Side-chain replacements in an antibody Fv against a thioesterase superfamily protein

The target was a thioesterase superfamily protein from Betaproteobacteria: MNTSQARIPTLRVRALPSSTNAYGQVQAGWLMGQIDMAGSMVAERLSKGPVTTVAVNAFQFAAPIQVGDTVSLYVDTLRVGQKSLTFKICVLAERLQGEEVLVTEVIVTFVAIDSNGKSRLLSKAD

The starting Fv had a heavy chain (HC) and a light chain (LC), each numbered sequentially: VH: EVQLVQSGAEVKKPGESLKISCKGSGYKKTAYWSAWVRQMPGKGLEWMGMIYIHNSATRYSPSFQGQVTISADKSITTAYLQWSSLKASDTAMYYCARKSPRSELQEPYWGQGTLVTVSS VL: DIVMTQTPLSSPVTLGQPASISCRSSQSDLEDIGEHLTSWLQQRPGQPPRLLIYKASNRASGVPDRFSGSGAGTDFTLKISRVEAEDVGVYYCMQFFISPWTFGGGTKVEIK

Modelled complex:
Amino acid sequence: MNTSQARIPTLRVRALPSSTNAYGQVQAGWLMGQIDMAGSMVAERLSKGPVTTVAVNAFQFAAPIQVGDTVSLYVDTLRVGQKSLTFKICVLAERLQGEEVLVTEVIVTFVAIDSNGKSRLLSKAD
Amino acid sequence: EVQLVQSGAEVKKPGESLKISCKGSGYKKTAYWSAWVRQMPGKGLEWMGMIYIHNSATRYSPSFQGQVTISADKSITTAYLQWSSLKASDTAMYYCARKSPRSELQEPYWGQGTLVTVSS
Amino acid sequence: DIVMTQTPLSSPVTLGQPASISCRSSQSDLEDIGEHLTSWLQQRPGQPPRLLIYKASNRASGVPDRFSGSGAGTDFTLKISRVEAEDVGVYYCMQFFISPWTFGGGTKVEIK
């Protein structure tokens, strides 16, 4: 029985020691990779084909990620253009003790591409 | 069931300070944004700003930046709206509204409102 | 900021007749929308706002089926198929996914 009607995240991943820098802090670059992956998964589905990332805006931490956190990424569509898709991606971290904190909210833009890597209209995906 | 209970109506004089509250209950986890919305008499709704209760990340509407302080006490799931010096033009109904960062289905949740009357 | 423009400002309606309220968002470069960001609120006289419709077309719990929402892109509509006396109040469209949260100017529905 499901005791929650909570939304399922696009991506959920554990922050491990392998994700840290030399002084034990989880790297921003690791999180940027998770953001790109979560956003591209949704963008590929909506565009029905390959996409490429063209912009990441407002990437600022509200809280750090700690080793052992369960990190969840939620992707919301903001705009669908002729060739582009813009999302808000919300990143939450659940601490080992169970507290959930907001890590960041970012805005990411993807462009649909054809097999040659040239931009394409979303309407031409089939 | 999510419930938002706001503090009671206030009657104040210009220049006085005030802190009103919005307490949430019924959350399984306590990760949410808590926003304040002003409705001046006979007017529409205006977003004042919001706070993420658990790490106090705060956003203000440009129209309200520097005019009010939004704060929280995560231990009691409560958000606050505070004025250091009230003006007669602060007379309004103030609503709290909350959303999950996960974009829960039936959001935002609304409090009952707090009437603030500022008169000389 | 996303500006929400709501029409009409006032909708006097005979009991049992339909009402229709329009909302347009300022995201002018949108052509297609995959997911709607617009919600509709009802504010009865002397009461707090109440969520009617979320994500453009989904009725909130306890909302009668005479209320429906539709639209995509920048253009959204709230319809009341048959207005009842309890439907008197002010209706707002809103979005709260991008800060600042923004509201339409409101539509007063009243019985004529």

All structures were computed, and every statement about binding is a prediction drawn from a modeled interface, not a measurement.

The first round changed HC tyrosine 52 to valine and HC arginine 102 to tryptophan. The tyrosine had rested on target Leu102, while the arginine had hydrogen-bonded to target Arg7 and Tyr74, lain against Tyr74 and Leu92, and formed a salt bridge with Glu100. The variant was predicted to bind far worse, so the starting Fv remained the working design. No reliable pose emerged. Losing the ring, the salt bridge or both may have been responsible.

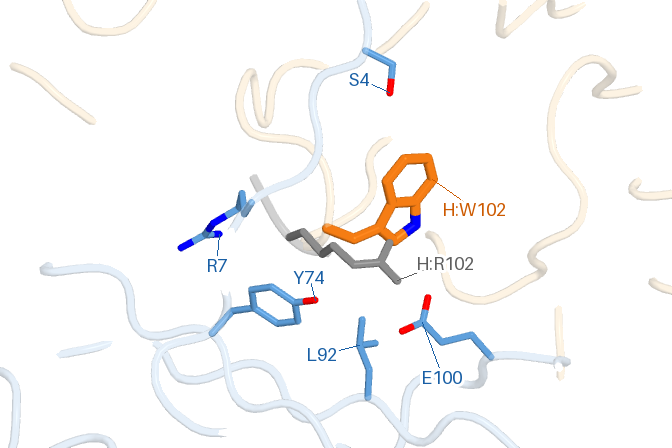
HC arginine 102 (gray, old) to tryptophan (orange, new), with target Ser4, Arg7, Tyr74, Leu92 and Glu100 in blue. Throughout, dashed lines are the polar contacts of just the one model drawn; some don't hold up in repeat predictions, and the text doesn't count them.

Next came LC aspartate 32 to valine and LC isoleucine 98 to arginine. The aspartate had grazed target Val80, and the isoleucine had packed against target Leu78. Predicted binding was worse, and both replacements were dropped. The pose was uncertain, although a charged group would plausibly suit Leu78 poorly.

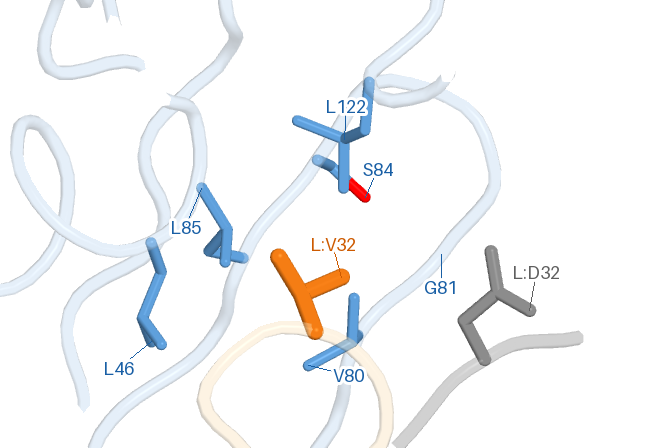
LC aspartate 32 to valine, laid onto the earlier pose near target Val80, Gly81 and Ser84.

The third round paired HC tyrosine 52 to phenylalanine with HC alanine 57 to valine, both in CDR-H2. The tyrosine had contacted target Leu102, whereas the alanine had scarcely reached target Ala62. This pair was predicted to bind better and entered the working design. HC Phe52 now met target Val101 and Leu102, and HC Val57 met target Ala62 and Leu102. Fuller coverage of this nonpolar patch probably helped, but neither replacement was tested alone.

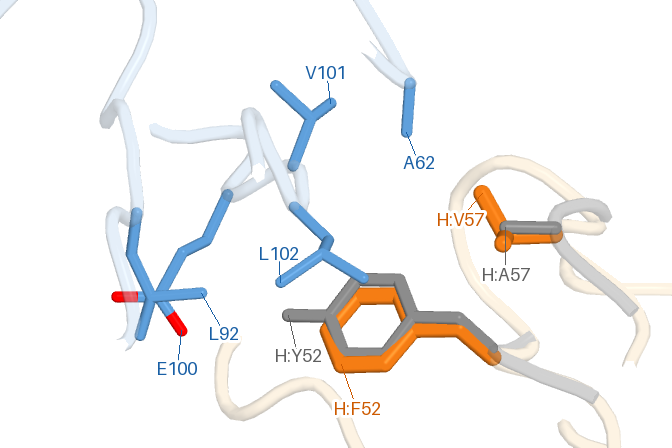
HC tyrosine 52 to phenylalanine and alanine 57 to valine, with target Ala62, Val101 and Leu102.

LC serine 28 to methionine altered a CDR-L1 residue with no lasting target contact. Predicted binding was essentially unchanged, and serine stayed. Methionine also failed to engage the target, and the contacts gained and lost elsewhere had no evident net effect.

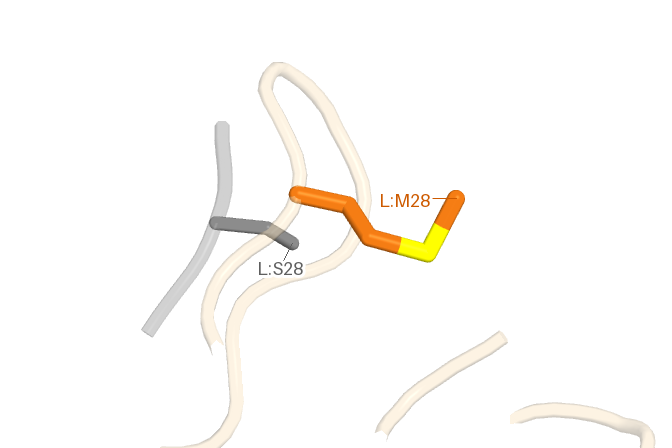
LC serine 28 to methionine, with no target residue close enough to draw.

In CDR-H3, HC leucine 105 to histidine replaced a side chain that had only brushed target Ser4. The variant was predicted to bind about as well and was set aside. Histidine made the same marginal contact, suggesting that little depended on this side chain.

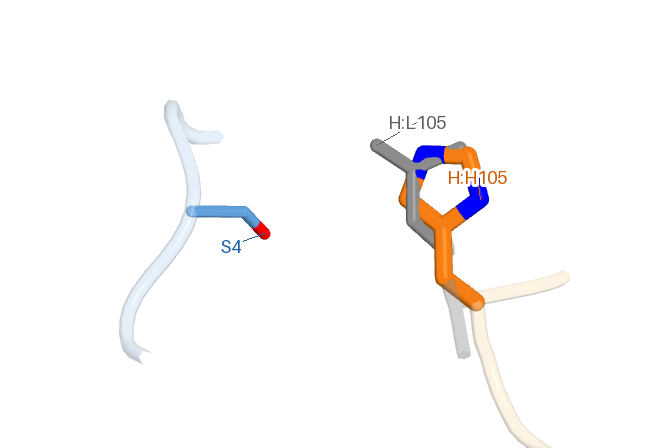
HC leucine 105 to histidine, beside target Ser4.

Round six changed LC leucine 37 to phenylalanine, at the fringe of target Thr77 and Leu78. The prediction hardly moved, so leucine was retained. The ring merely skimmed Thr77, and its extra bulk apparently found nothing to fill.

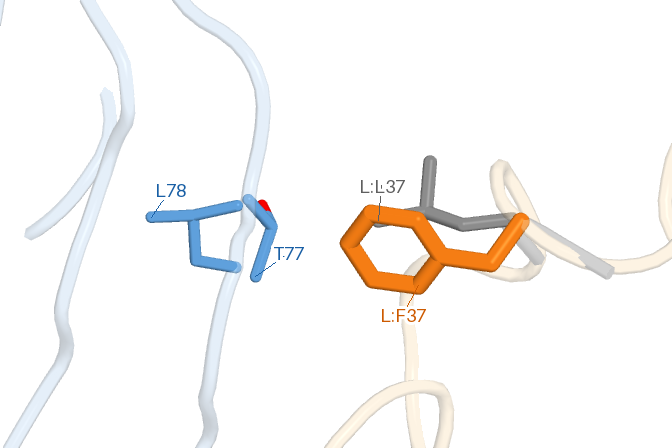
LC leucine 37 to phenylalanine, with target Thr77 and Leu78.

LC phenylalanine 97 to leucine followed, in CDR-L3. The phenylalanine had lain against target Asp76, Leu78 and Lys88, with a backbone hydrogen bond to Lys88. The leucine variant was predicted to bind better and became the working design. It kept all the same contacts, so these did not explain the gain. A smaller side chain may simply have fitted these strands more comfortably.

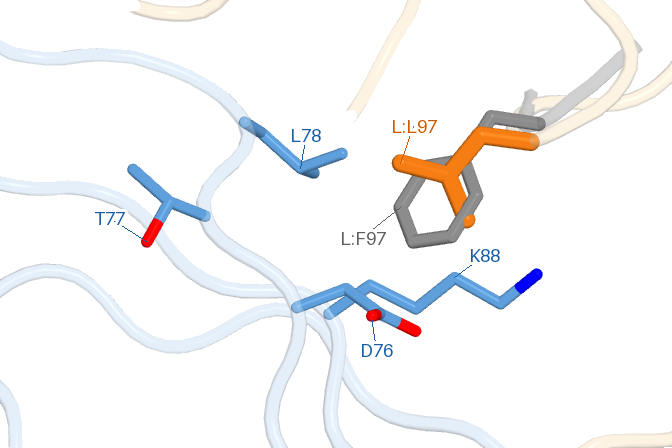
LC phenylalanine 97 to leucine, with target Asp76, Thr77, Leu78 and Lys88.

The eighth round changed HC proline 101 to valine. Proline had sat on target Cys90 and Leu92, with its backbone hydrogen-bonded to target Arg7. Predicted binding stayed level, and proline was kept. Valine preserved these interactions and also reached target Tyr74, so either compact nonpolar residue seemed adequate.

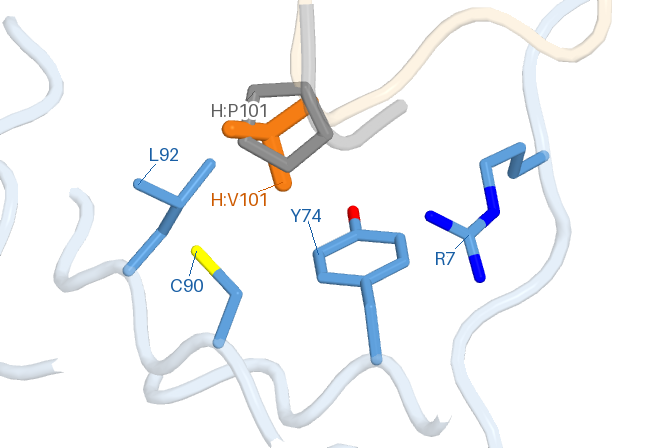
HC proline 101 to valine, with target Arg7, Tyr74, Cys90 and Leu92.

HC serine 103 to tryptophan was then combined with LC glutamate 31 to leucine. The serine had lightly touched target Gln5, and the glutamate had lacked a regular partner. The combination was predicted to bind worse and was discarded. LC Leu31 reached target Val80, but HC Trp103 made no stable target contact. An unaccommodated indole may have been costly, though the loss of the glutamate could not be excluded as the cause.

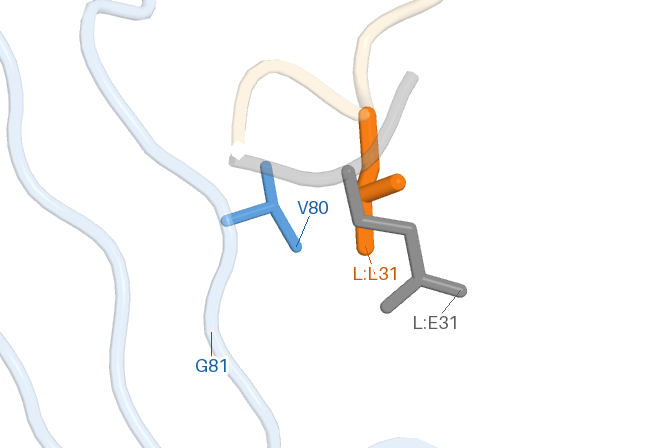
LC glutamate 31 to leucine, with target Val80 and Gly81.

Round ten changed LC aspartate 29 to valine, at another CDR-L1 position without a persistent target contact. Binding was predicted to be far worse, and aspartate remained. Valine made no steady contact either, yet the pose shifted. Direct contacts offered no explanation; perhaps the aspartate had supported the shape of its loop.

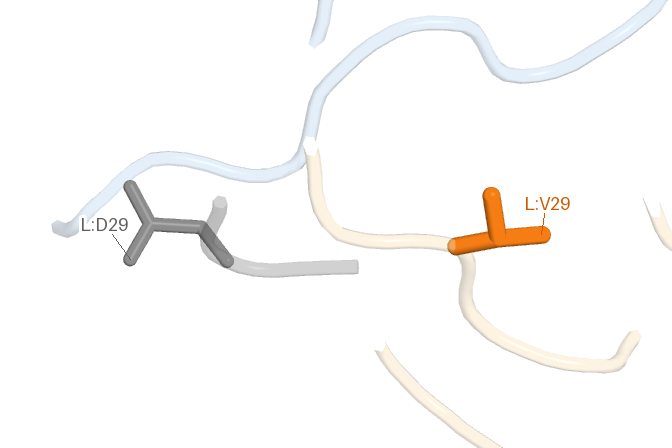
LC aspartate 29 to valine, with the old binder laid onto the new pose and no target residue near enough to draw.

Back in CDR-H2, HC histidine 54 to glycine removed a side chain that had leaned on target Glu99. This variant was predicted to bind far better and was carried forward. Glycine only grazed target Glu99 and Glu100, but HC Thr30 gained a backbone hydrogen bond to Glu100. Removing the ring, or giving the backbone more freedom, probably let the neighboring loop settle against the target.

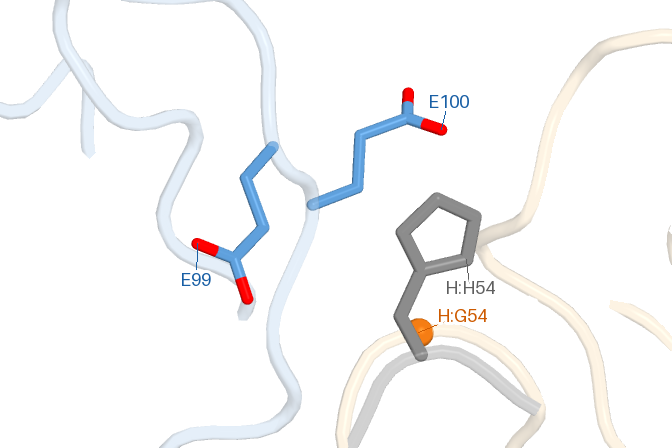
HC histidine 54 to glycine, with target Glu99 and Glu100.

The twelfth round changed LC leucine 30 to glutamine, where leucine had made glancing contact with target Arg79. With no appreciable difference in predicted binding, the working design stood. Glutamine had no steady partner. Elsewhere, LC Asp32 came to rest on Arg79 and HC Thr30 lost its backbone bond to target Glu100, changes that may have offset each other.

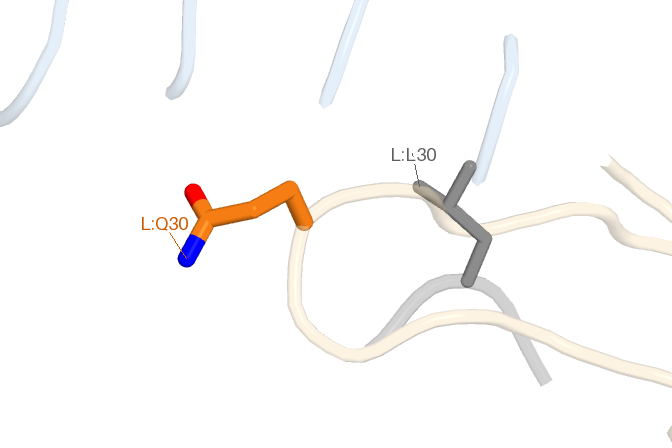
LC leucine 30 to glutamine, with the old binder laid onto the new pose and no target residue within drawing range.

HC leucine 105 to histidine was tried again, now in a design where leucine packed against target Ser4. Predicted binding was similar, and the replacement was not adopted. Histidine contacted and hydrogen-bonded to target Gln5, while HC Glu104 lost its packing with target Arg7, possibly an even trade.

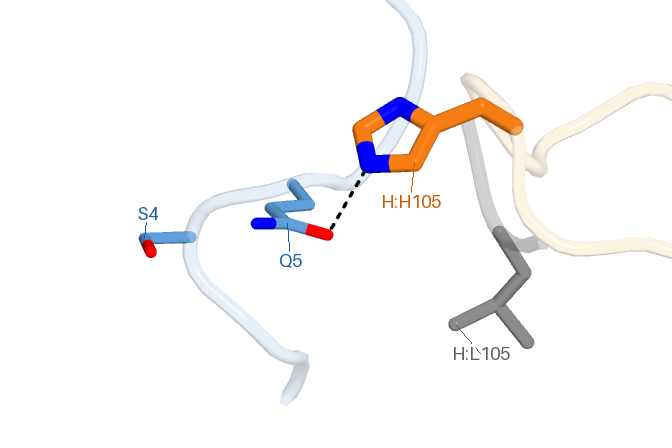
HC leucine 105 to histidine, with target Ser4 and Gln5.

Round fourteen changed LC leucine 97 to glutamine. Leucine had packed against target Leu78 and Lys88 and made a backbone hydrogen bond to the latter. The two designs were predicted to bind comparably, so leucine stayed. Glutamine kept the backbone bond and exchanged the packing for further hydrogen bonding to Lys88. The site seemed to accept either a polar or a nonpolar side chain slimmer than phenylalanine.

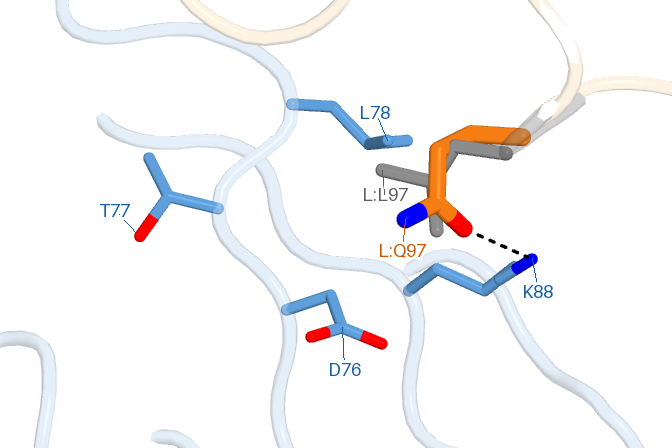
LC leucine 97 to glutamine, with target Asp76, Thr77, Leu78 and Lys88.

HC leucine 105 to asparagine again replaced the residue lying on target Ser4. The prediction held steady, and leucine remained. Asparagine made a backbone hydrogen bond to Ser4, and HC Glu104 gained packing with target Gln5. As with histidine, the result suggested a tolerant position.

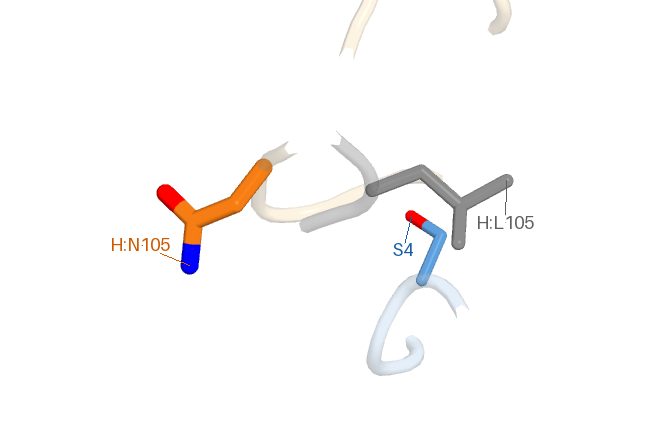
HC leucine 105 to asparagine, beside target Ser4.

Round sixteen combined HC glycine 26 to tryptophan with HC phenylalanine 52 to isoleucine. The glycine had made no regular target contact, while the phenylalanine had spanned target Leu92, Val101 and Leu102. Far worse binding was predicted, and the pair was rejected. Tryptophan found no steady partner, and isoleucine retained only Leu102. HC Lys29 gained contacts with target Gly98 and Glu100, but HC Thr30 lost its backbone bond to Glu100, and HC Asn55 and Val57 lost packing with target Val101 and Leu102, respectively. As in the first round, a branched aliphatic residue may have been a poor substitute for the ring, although an accompanying tryptophan clouded both comparisons.

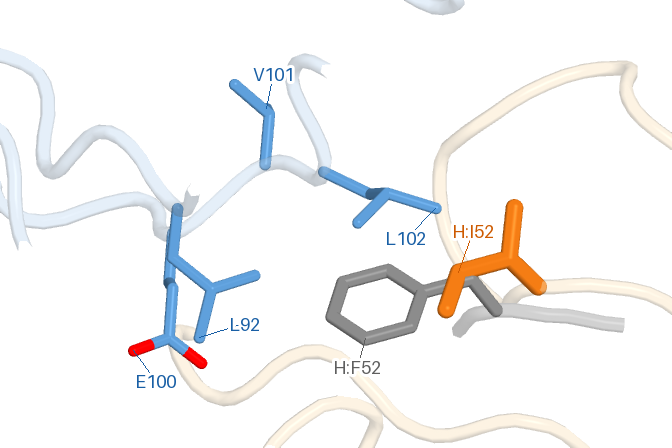
HC phenylalanine 52 to isoleucine, with target Leu92, Glu100, Val101 and Leu102.

The best design overall carried HC Phe52, Gly54 and Val57 together with LC Leu97. It had a confidently modeled interface and was predicted to bind far better than the starting Fv.

Its sequence was: VH: EVQLVQSGAEVKKPGESLKISCKGSGYKKTAYWSAWVRQMPGKGLEWMGMIFIGNSVTRYSPSFQGQVTISADKSITTAYLQWSSLKASDTAMYYCARKSPRSELQEPYWGQGTLVTVSS VL: DIVMTQTPLSSPVTLGQPASISCRSSQSDLEDIGEHLTSWLQQRPGQPPRLLIYKASNRASGVPDRFSGSGAGTDFTLKISRVEAEDVGVYYCMQFLISPWTFGGGTKVEIK

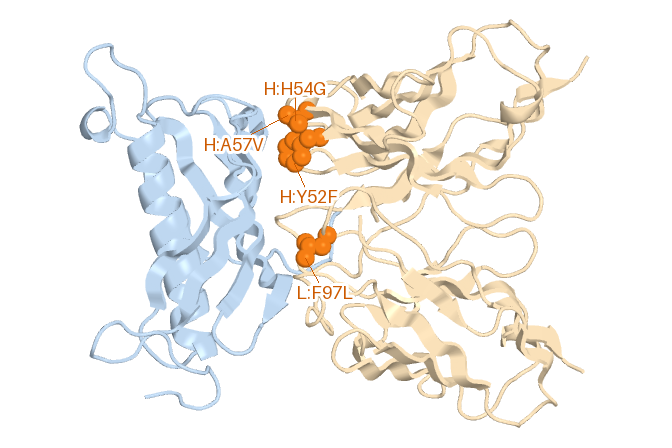
The final complex, with the target in pale blue, the binder in pale orange and side chains that differ from the start as orange spheres.

The predictions favored nonpolar coverage of target Ala62, Leu92, Val101 and Leu102 by an aromatic HC Phe52 together with HC Val57 and Trp33, and they favored glycine at HC 54. A compact nonpolar residue at HC 101 covered target Tyr74, Cys90 and Leu92. Around these patches, the positive HC Lys74, Arg102 and Arg59 paired with target Glu99, Glu100 and Glu105, respectively, though none of these salt bridges was tested in isolation. Near target Leu78 and Lys88, the models favored leucine or glutamine at LC 97, beside a nonpolar LC Ile98. HC 105 accepted varied chemistry.

The clearest replacement to avoid was LC aspartate 29 to valine, despite the lack of a steady target contact there. Less certainly, because they came in pairs, the predictions also argued against valine or isoleucine at HC 52, tryptophan at HC 26, 102 or 103, arginine at LC 98, and nonpolar substitutes for the acidic LC Glu31 and Asp32.